# Fitting an antibody to a bacterial DUF1844 protein

The surface this antibody covers on its target, a bacterial DUF1844 domain-containing protein, combines helices with a proline-containing loop. The helices offer methionine, leucine and isoleucine side chains bordered by charged residues, while the loop exposes backbone groups for hydrogen bonding.

Target sequence: MNTPNENSPQTGHEKLEASFSMLIMSIASSALMSLGLSPDPHTGKMQPDKNVARFNIDLLAILKEKTKTNLTAEEQDLLTHILQDLQMKFLQMK

Starting antibody Fv: VH: QVQLVQSGAEVKKPGASVKVSCKASGYTFTNYQINWVRQAPGQGLEWMGEIVPFNGYTYYDEKFQGRVTMTRDTSISTAYMELSRLRSDDTAVYYCARTSEFSPPYFVYWGQGTTVTVSS VL: DIQMTQSPSFLSASVGDRVTITCRASQSLFKFLAWYQQKPEKAPKRLIYKASNLESGVPSRFSGSGSGTEFTLTISSLQPEDFATYYCQQHLLSLSTFGQGTKLEIK

Modelled complex:
């Protein structure tokens, strides 16, 4: 569900919780938008940009390296899966 | 009001192909993925694949690779799923579903379903 | 591929009972799992997203919990209209998997 208001909580549906997994997914969402696979939730528009896609994927790779030995098994599984998937999608980008 | 309206029921013979349409309204068609899910009588939901209408990219479940083709026509906001070399066990209700705009995307809006019957 | 297994596959219970359905994933999903209800001859309806967030208009007797590889859907006091088949689903970025379903019958 998309909200028009900046930082507005969704009534009765979703609570915002800061976590490493939510950080991973935030960067992944930015990558998806730049890959042309998801719209910007604020504008509703597709904005593919190969350079921005690479940038966000590289941020996740940096996070993976910088957090080596400091992740729970769940966080490690999520980050590894997400990064691999985004790298595959990037290779398909034209 | 987001709405997905599918084409009508189909009866096919084994070996034929079927093409189901899913017409979207109430949103910008190119901005959201369309997924196809089928359900054989008395069975569970089976994800078939998805299409990204913006660029036409598709991702299919391995089970259907080689038999399924998902396409779209952005000028009429319509997605299509075509399944070839039909068998009797392809008899099912076929649904289209649109993802949500946040990550991870879940299937928020569903079409009404299209019954495809494959019989000799 | 992420495999999703629900238990039980079939459940019979009385009005007023507390019912719990479990979903196990072959890989960690953290909290990224949804639950759907499907009544006969109808399209599925989303009940819960991100493991525990209740969809608007869904009765508060429904709740979800869990993270990682194990998730539960609970109905705290079963009502006659709750007889249906329930599915868990993962869909992180692409490729989706549903559990095989849990058919809930009301005695």
């Amino acid at each position: 569900m998309n909200t028009p208001n900046e930082n507005s909580p969704q009534t009765g549906h979703e609570k915002l919780e800061a976590s490493f997994s939510m950080l991973i997914m935030s960067i992944a969402s930015s990558a998806l938008m730049s890959l042309g696979l998801s719209p910007d939730p604020h504008t509703g528009k597709m904005q593919p940009d190969k350079n921005v896609a690479r940038f966000n994927i590289d941020l996740l790779a940096i996070l993976k390296e910088k957090t080596k030995t400091n992740l729970t098994a769940e966080e490690q599984d999520l980050l590894t899966h997400i990064l691999q998937d985004l790298q595959m999608k990037f290779l398909q980008m034209k | 009001q987001v709405q997905l309206v599918q084409s009508g029921a189909e009866v096919k013979k084994p070996g034929a192909s079927v093409k189901v349409s899913c017409k979207a309204s109430g949103y910008t068609f190119t901005n959201y993925q369309i997924n196809w899910v089928r359900q054989a009588p008395g069975q569970g939901l089976e994800w078939m694949g998805e299409i990204v209408p913006f660029n036409g990219y598709t991702y299919y479940d391995e089970k259907f690779q080689g038999r399924v083709t998902m396409t779209r026509d952005t000028s009429i906001s319509t997605a299509y799923m075509e399944l070839s070399r039909l068998r009797s066990d392809d008899t099912a209700v076929y649904y289209c579903a649109r993802t949500s705009e946040f990550s991870p995307p879940y299937f928020v809006y569903w079409g009404q379903g299209t019954t495809v019957t494959v019989s000799s | 591929d992420i495999q999703m297994t629900q238990s039980p596959s079939f459940l019979s219970a009385s009005v007023g009972d507390r019912v719990t359905i479990t979903c196990r994933a072959s890989q960690s999903l953290f909290k990224f799992l949804a639950w759907y209800q499907q009544k006969p001859e109808k399209a599925p309806k989303r009940l819960i997203y991100k493991a525990s967030n209740l969809e608007s208009g869904v009765p508060s007797r429904f709740s979800g919990s869990g993270s990682g590889t194990e998730f539960t859907l609970t109905i705290s006091s079963l009502q006659p209209e709750d007889f249906a088949t329930y599915y868990c689903q993962q869909h992180l970025l692409s490729l989706s998997t549903f559990g095989q379903g849990t058919k809930l019958e009301i005695k």

All structures and binding effects described here, however plausible, are computed predictions rather than measurements. The prefixes H: and L: mark the binder's heavy and light chains, and target residues have no prefix. Numbering runs sequentially along each chain.

At the start, the heavy chain covers the loop from Leu37 to Pro48. The light chain lies across the helices, meeting Met25, Leu78 and Ile82. Each round is compared with the current lead, the best design up to that point.

## CDR-H3 and the light-chain rim

Round 1 changes H:phenylalanine 102 to valine, and the model says the interface stays about as strong. Neither side chain holds a steady contact from this CDR-H3 position. The pose shifts and H:Tyr57 reaches Met93 and Lys94, but with no clear benefit, so the starting design remains the lead.

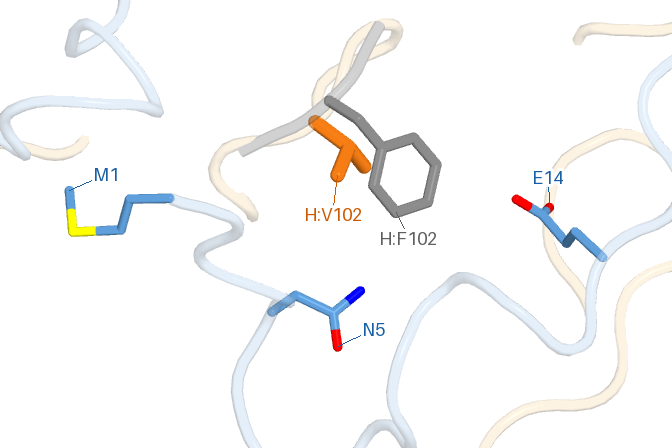
H:phenylalanine 102 to valine, with the old side chain gray, the new one orange, and target Met1, Asn5 and Glu14 blue. Here and below, any dashes link polar atoms that lie close in one sampled model; only those that persist from model to model count as bonds in the text.

In round 2, L:leucine 54 to serine is predicted to be an affinity-neutral change. The CDR-L2 leucine only grazes Gly12 and His13, and serine makes no lasting contact in the shifted pose. There seems to be little to lose here, and the mutation is not kept.

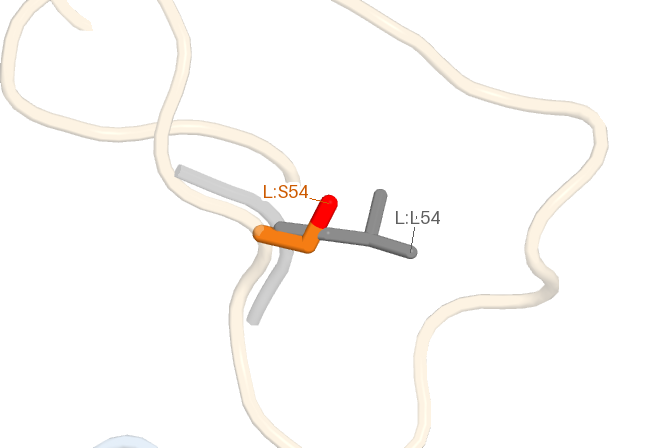
L:leucine 54 to serine, with the old binder laid onto the new pose and no target residue close enough to draw.

## The third CDRs and the helical face

Round 3 combines H:tyrosine 32 to isoleucine with L:leucine 93 to lysine, and predicted affinity is compromised. In the lead, the tyrosine rests on Pro39, while the leucine sits among Leu32, Ile82, Asp85 and Leu86. The variant cannot be placed reliably and is dropped. Burying a charge among mostly nonpolar neighbours could be responsible, as could losing the aromatic ring.

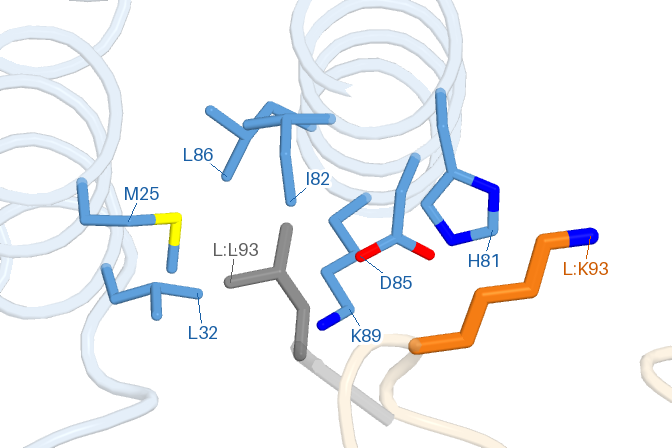
L:leucine 93 to lysine, with target residues including Leu32, Ile82, Asp85 and Leu86.

Introducing H:proline 104 to isoleucine in round 4 should make binding weaker. The proline has no steady contact and the variant's pose is uncertain, so contacts do not explain the loss. Proline, which stays, may help shape CDR-H3 by restricting its backbone.

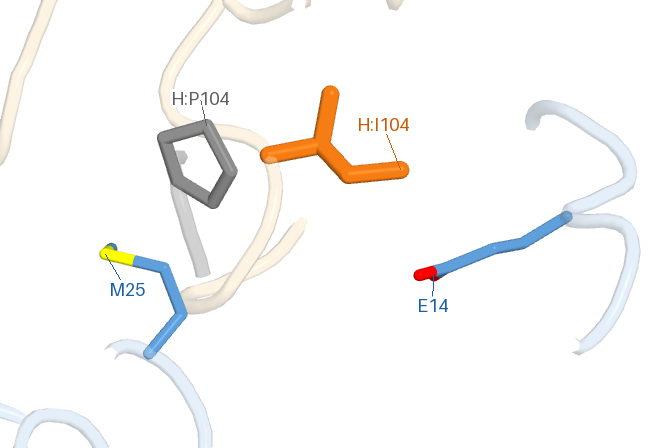
H:proline 104 to isoleucine, with target Glu14 and Met25.

Upon mutation of L:leucine 93 to valine in round 5, the complex is expected to form about as readily. Valine keeps Leu32, Asp85 and Leu86 and trades Ile82 for Lys89, while a shift in pose brings H:Tyr57 to Met93 and Lys94. A smaller hydrophobic residue appears acceptable in this CDR-L3 position, but the lead is unchanged.

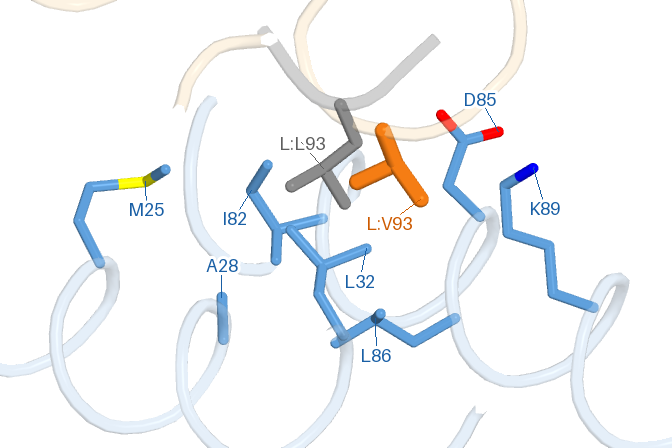
L:leucine 93 to valine, with target residues including Leu32, Ile82, Leu86 and Lys89.

## Aromatic positions across both chains

Round 6 pairs H:tyrosine 57 to lysine with L:phenylalanine 32 to methionine, and the model finds the interface about equally strong. Lysine preserves the hydrogen bond to the Gln92 backbone, and methionine still meets Met25, although L:Leu92 loses Leu78. Each replacement seems to cover its predecessor's role, and neither is carried forward.

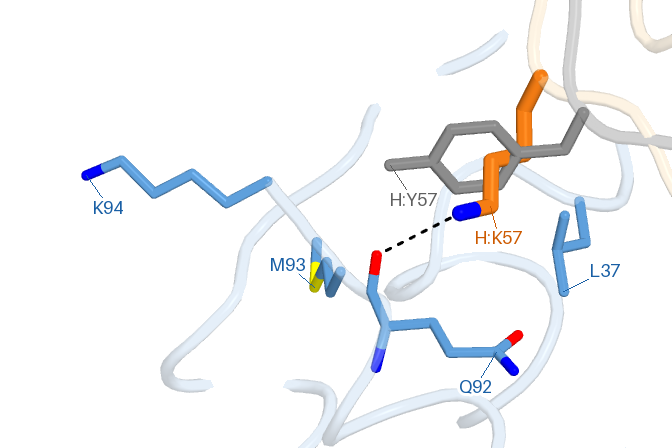
H:tyrosine 57 to lysine, with target Leu37, Gln92, Met93 and Lys94.

In round 7, H:phenylalanine 107 to arginine is computed to be an affinity-enhancing change. Neither residue touches the target steadily, but the pose shifts so that both H:Phe102 and L:Phe30 gain contact with Met25. The benefit is plausibly indirect, since flexible methionine fits well against aromatic rings. This variant becomes the current lead.

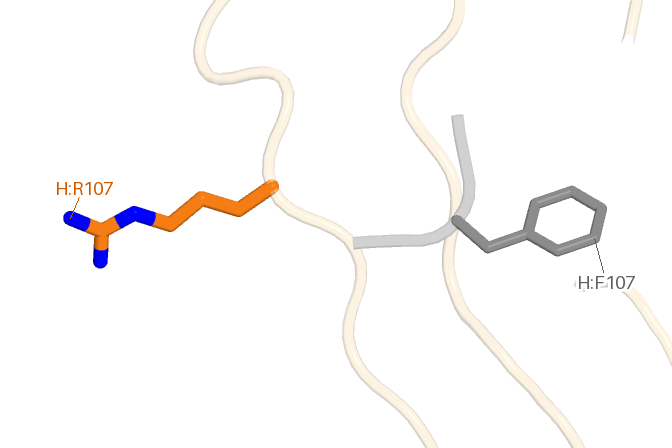
H:phenylalanine 107 to arginine, with the old binder laid onto the new pose and no target residue close enough to draw.

For round 8, H:serine 103 to glutamate with L:phenylalanine 30 to glutamate, predicted affinity is severely compromised. The serine only brushes Ser38 and Pro39, whereas the CDR-L1 phenylalanine covers Ser21, Met22, Met25 and Leu78. No dependable pose emerges, and the pair is discarded. A carboxylate probably suits that greasy patch poorly, though the two mutations are not separated here.

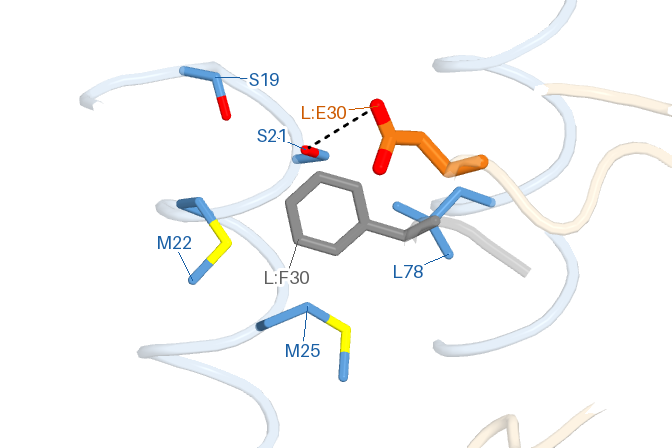
L:phenylalanine 30 to glutamate, with target Ser19, Ser21, Met22, Met25 and Leu78.

## CDR-L3 and the neighbouring CDR-H2

Adding L:leucine 95 to proline in round 9 should make binding much tighter. Neither residue has a stable target contact. Elsewhere, H:Tyr57 exchanges its Gln92 hydrogen bond for contacts with Leu37 and Lys89, and H:Pro104 reaches Pro41, while H:Tyr59 loses Lys89 and H:Phe102 loses Met25. These trades do not clearly explain so large a gain, but proline may hold CDR-L3 in a favorable shape. It joins H:Arg107 in the current lead.

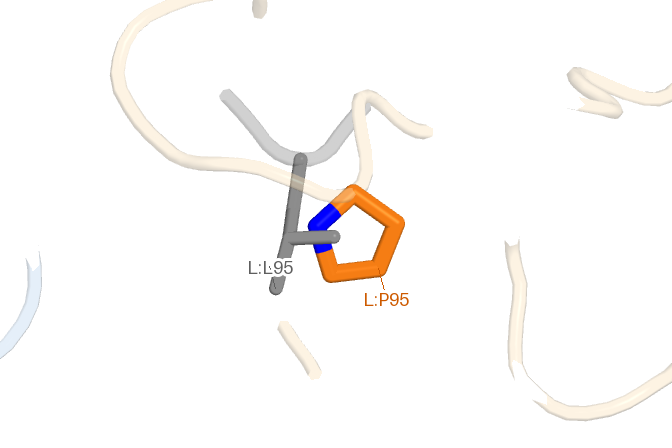
L:leucine 95 to proline, with no target residue near enough to show.

Upon mutation of H:tyrosine 59 to tryptophan in round 10, the complex is predicted to form less readily. Tyrosine touches Met88, whereas tryptophan meets Leu37, Lys89 and Gln92, hydrogen bonding to the last. H:Tyr57 moves from Leu37 and Lys89 toward the target's C-terminus, and L:Ser94 loses its bond to Lys89. The larger ring apparently gains contacts at its neighbours' expense, and tyrosine stays.

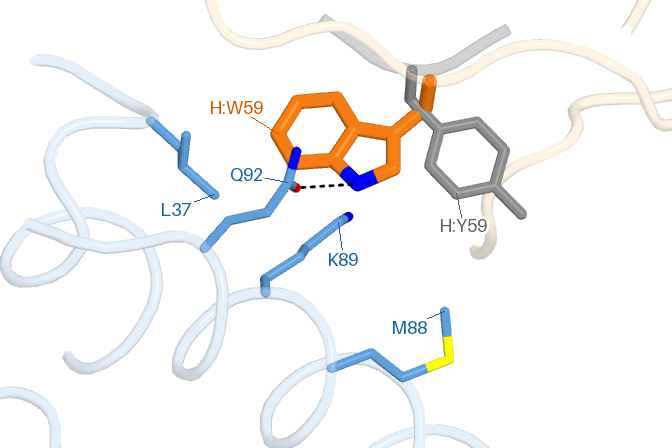
H:tyrosine 59 to tryptophan, with target Leu37, Met88, Lys89 and Gln92.

## The target loop and adjoining helices

Round 11 changes H:asparagine 31 to phenylalanine, which the model says greatly weakens the interface. The CDR-H1 asparagine hydrogen bonds to the Gly44 backbone. Phenylalanine leans on Gly44 and Lys45, but its ring cannot supply that bond. Farther away, L:Leu93 loses His81 and Ile82, and L:Ser94 loses Lys89, suggesting that this polar anchor helps seat the whole binder. The mutation is rejected.

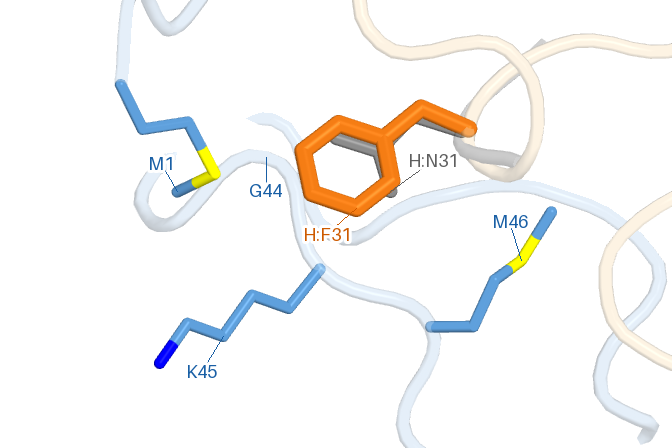
H:asparagine 31 to phenylalanine, with target Met1, Gly44, Lys45 and Met46.

In round 12, L:leucine 93 to proline is a strongly affinity-reducing change in the prediction. Leucine lies against His81, Ile82 and Asp85, while the proline variant has no reliable placement and is dropped. Proline may both remove packing and distort CDR-L3, even though it is favored just two positions along.

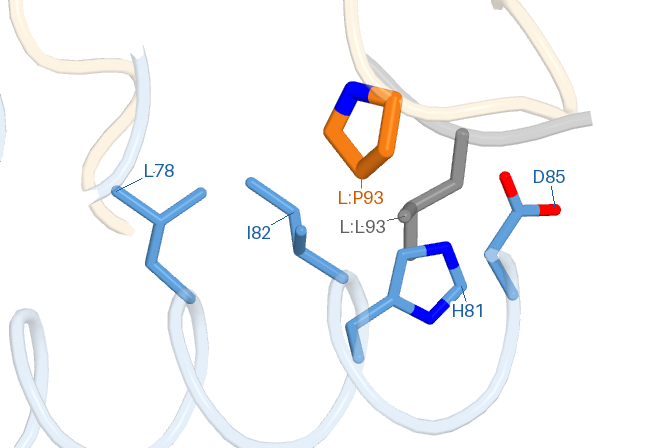
L:leucine 93 to proline, with target Leu78, His81, Ile82 and Asp85.

Round 13 combines H:serine 103 to proline with L:leucine 93 to phenylalanine, and predicted affinity is improved. Proline gives up serine's hydrogen bonds to Ser38 and Pro39 and nestles against Ser29, Met33 and Ser38. Phenylalanine offers a larger surface to the same His81, Ile82 and Asp85.

H:Tyr32 and H:Arg98 also gain hydrogen bonds to Asn7, and the arginine to Glu6, while H:Tyr57 loses Lys89 and L:Gln27 loses its bond to His81. Closer packing may contribute, but neither mutation can be credited alone. Both enter the current lead.

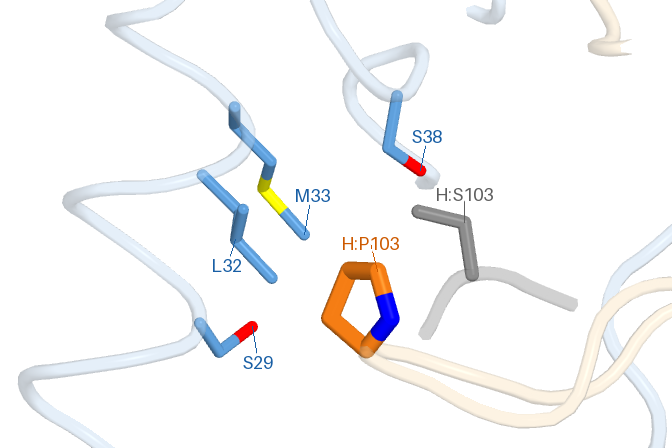
H:serine 103 to proline, with the old binder laid onto the new pose beside target Ser29, Leu32, Met33 and Ser38.

## Around CDR-H1

Adding H:asparagine 31 to glycine and L:tyrosine 49 to phenylalanine in round 14 should make binding much weaker. Glycine loses the Gly44 hydrogen bond and only skims Pro39 and Met46, while the framework ring at L:49 still meets Gln10. H:Pro103 also loses Met33 and Ser38, and L:Ser28 loses Leu78. The missing asparagine is a likely cause given round 11, though it is not isolated here. Neither mutation is kept.

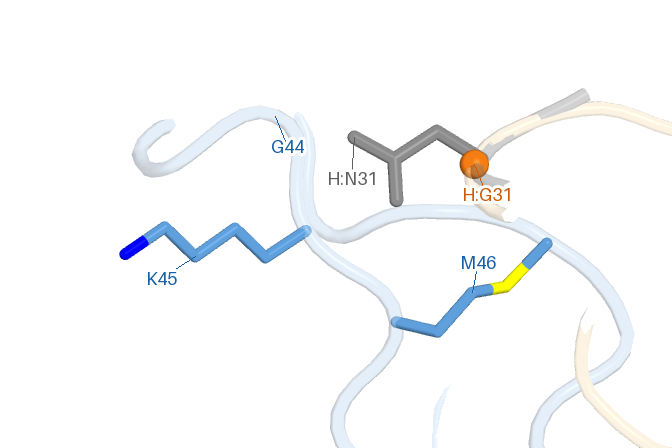
H:asparagine 31 to glycine, with target Gly44, Lys45 and Met46.

Upon mutation of H:glycine 26 to methionine in round 15, the modelled complex forms about as readily. Both residues make only glancing contact with Asn7. The added side chain seems to find nothing to grip at this edge, so the lead stands.

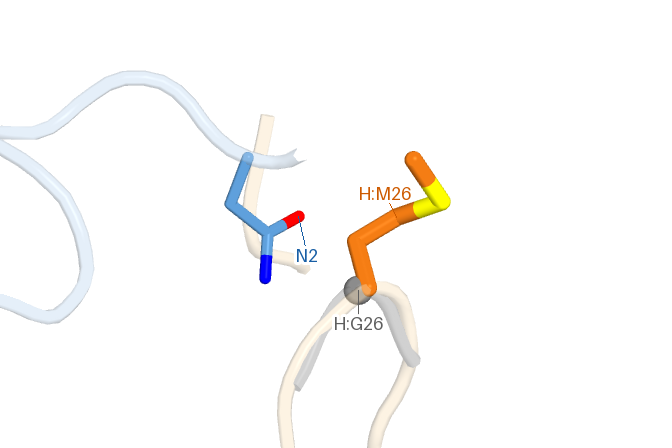
H:glycine 26 to methionine, with target Asn2.

## The tip of CDR-H3

Round 16 changes H:proline 103 to glutamate, and the model says the interface holds about as well. Glutamate keeps Ser29, loses Met33 and hydrogen bonds to Ser38 through its own backbone. New contacts from H:Glu101 to Leu32 and Leu37, and from H:Tyr32 to Asn7, may offset the losses, which include L:Leu92 leaving Met25. Proline stays, but this tolerance points toward L:Glu30 as the problem in round 8, albeit in a different lead.

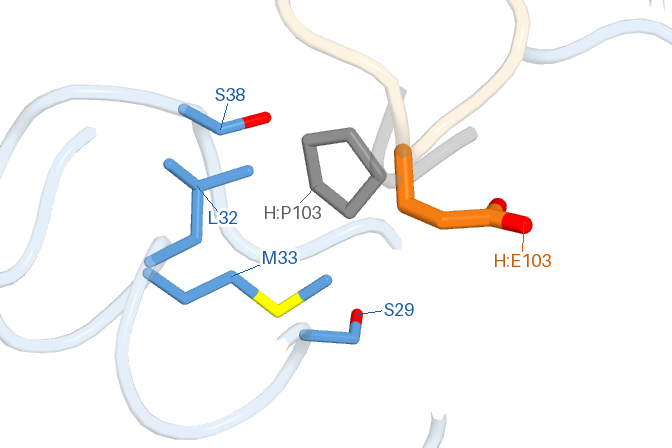
H:proline 103 to glutamate, with target Ser29, Leu32, Met33 and Ser38.

In round 17, H:proline 103 to leucine with L:phenylalanine 93 to leucine is predicted to reduce affinity. H:Leu103 retains only Ser29, while L:Leu93 meets the same partners as phenylalanine. Among other rearrangements, H:Glu101 gains a salt bridge to Lys89, but L:Ser28 loses Leu78 and L:Leu92 loses Ile82. Since H:103 tolerates glutamate, the smaller residue at L:93 may be the cause, though the pair leaves this open. The lead is retained.

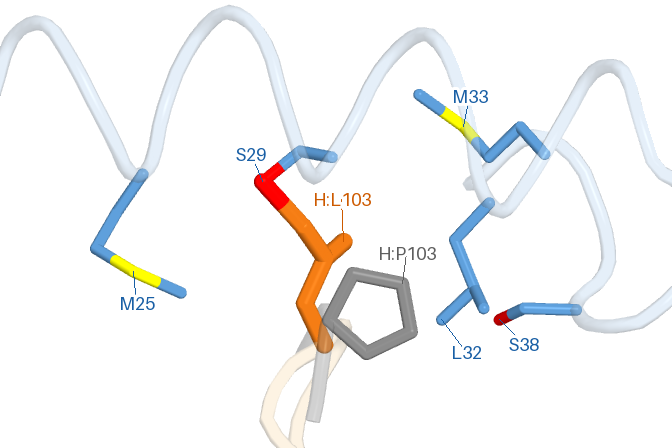
H:proline 103 to leucine, with target Met25, Ser29, Leu32, Met33 and Ser38.

## The whole interface

The best design is the lead from round 13, predicted to bind far better than the start and with a confidently modelled interface. It carries H:serine 103 to proline, H:phenylalanine 107 to arginine, L:leucine 93 to phenylalanine and L:leucine 95 to proline.

Final sequence: VH: QVQLVQSGAEVKKPGASVKVSCKASGYTFTNYQINWVRQAPGQGLEWMGEIVPFNGYTYYDEKFQGRVTMTRDTSISTAYMELSRLRSDDTAVYYCARTSEFPPPYRVYWGQGTTVTVSS VL: DIQMTQSPSFLSASVGDRVTITCRASQSLFKFLAWYQQKPEKAPKRLIYKASNLESGVPSRFSGSGSGTEFTLTISSLQPEDFATYYCQQHLFSPSTFGQGTKLEIK

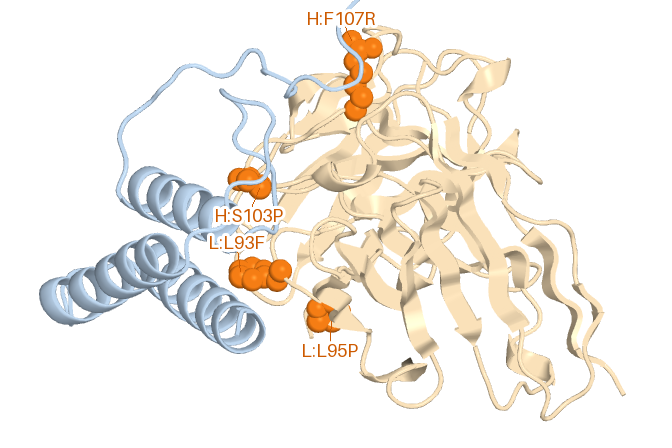
The final complex, with the target pale blue, the binder pale orange and side chains that differ from the start as orange spheres.

The predictions favor hydrophobic cover for the target's helices: L:Phe30, L:Phe32 and H:Phe102 around Met25, and a nonpolar side chain at L:93, phenylalanine in the best design, against His81 and Ile82. Polar anchors border this core, with H:Asn31 bonding to the Gly44 backbone and L:Ser94 to Asp85 and Lys89.

They also favor proline at L:95 and H:104, probably for loop shape, and arginine at H:107, which lies against Glu6 and Gln10 in the final complex. H:103 accepts proline or glutamate. The changes to avoid, on these predictions, are replacing H:Asn31 with a side chain that cannot hydrogen bond, placing proline at L:93 and enlarging H:Tyr59 to tryptophan. Charged residues at L:30 and L:93 also look unfavorable, though that evidence comes only from paired mutations.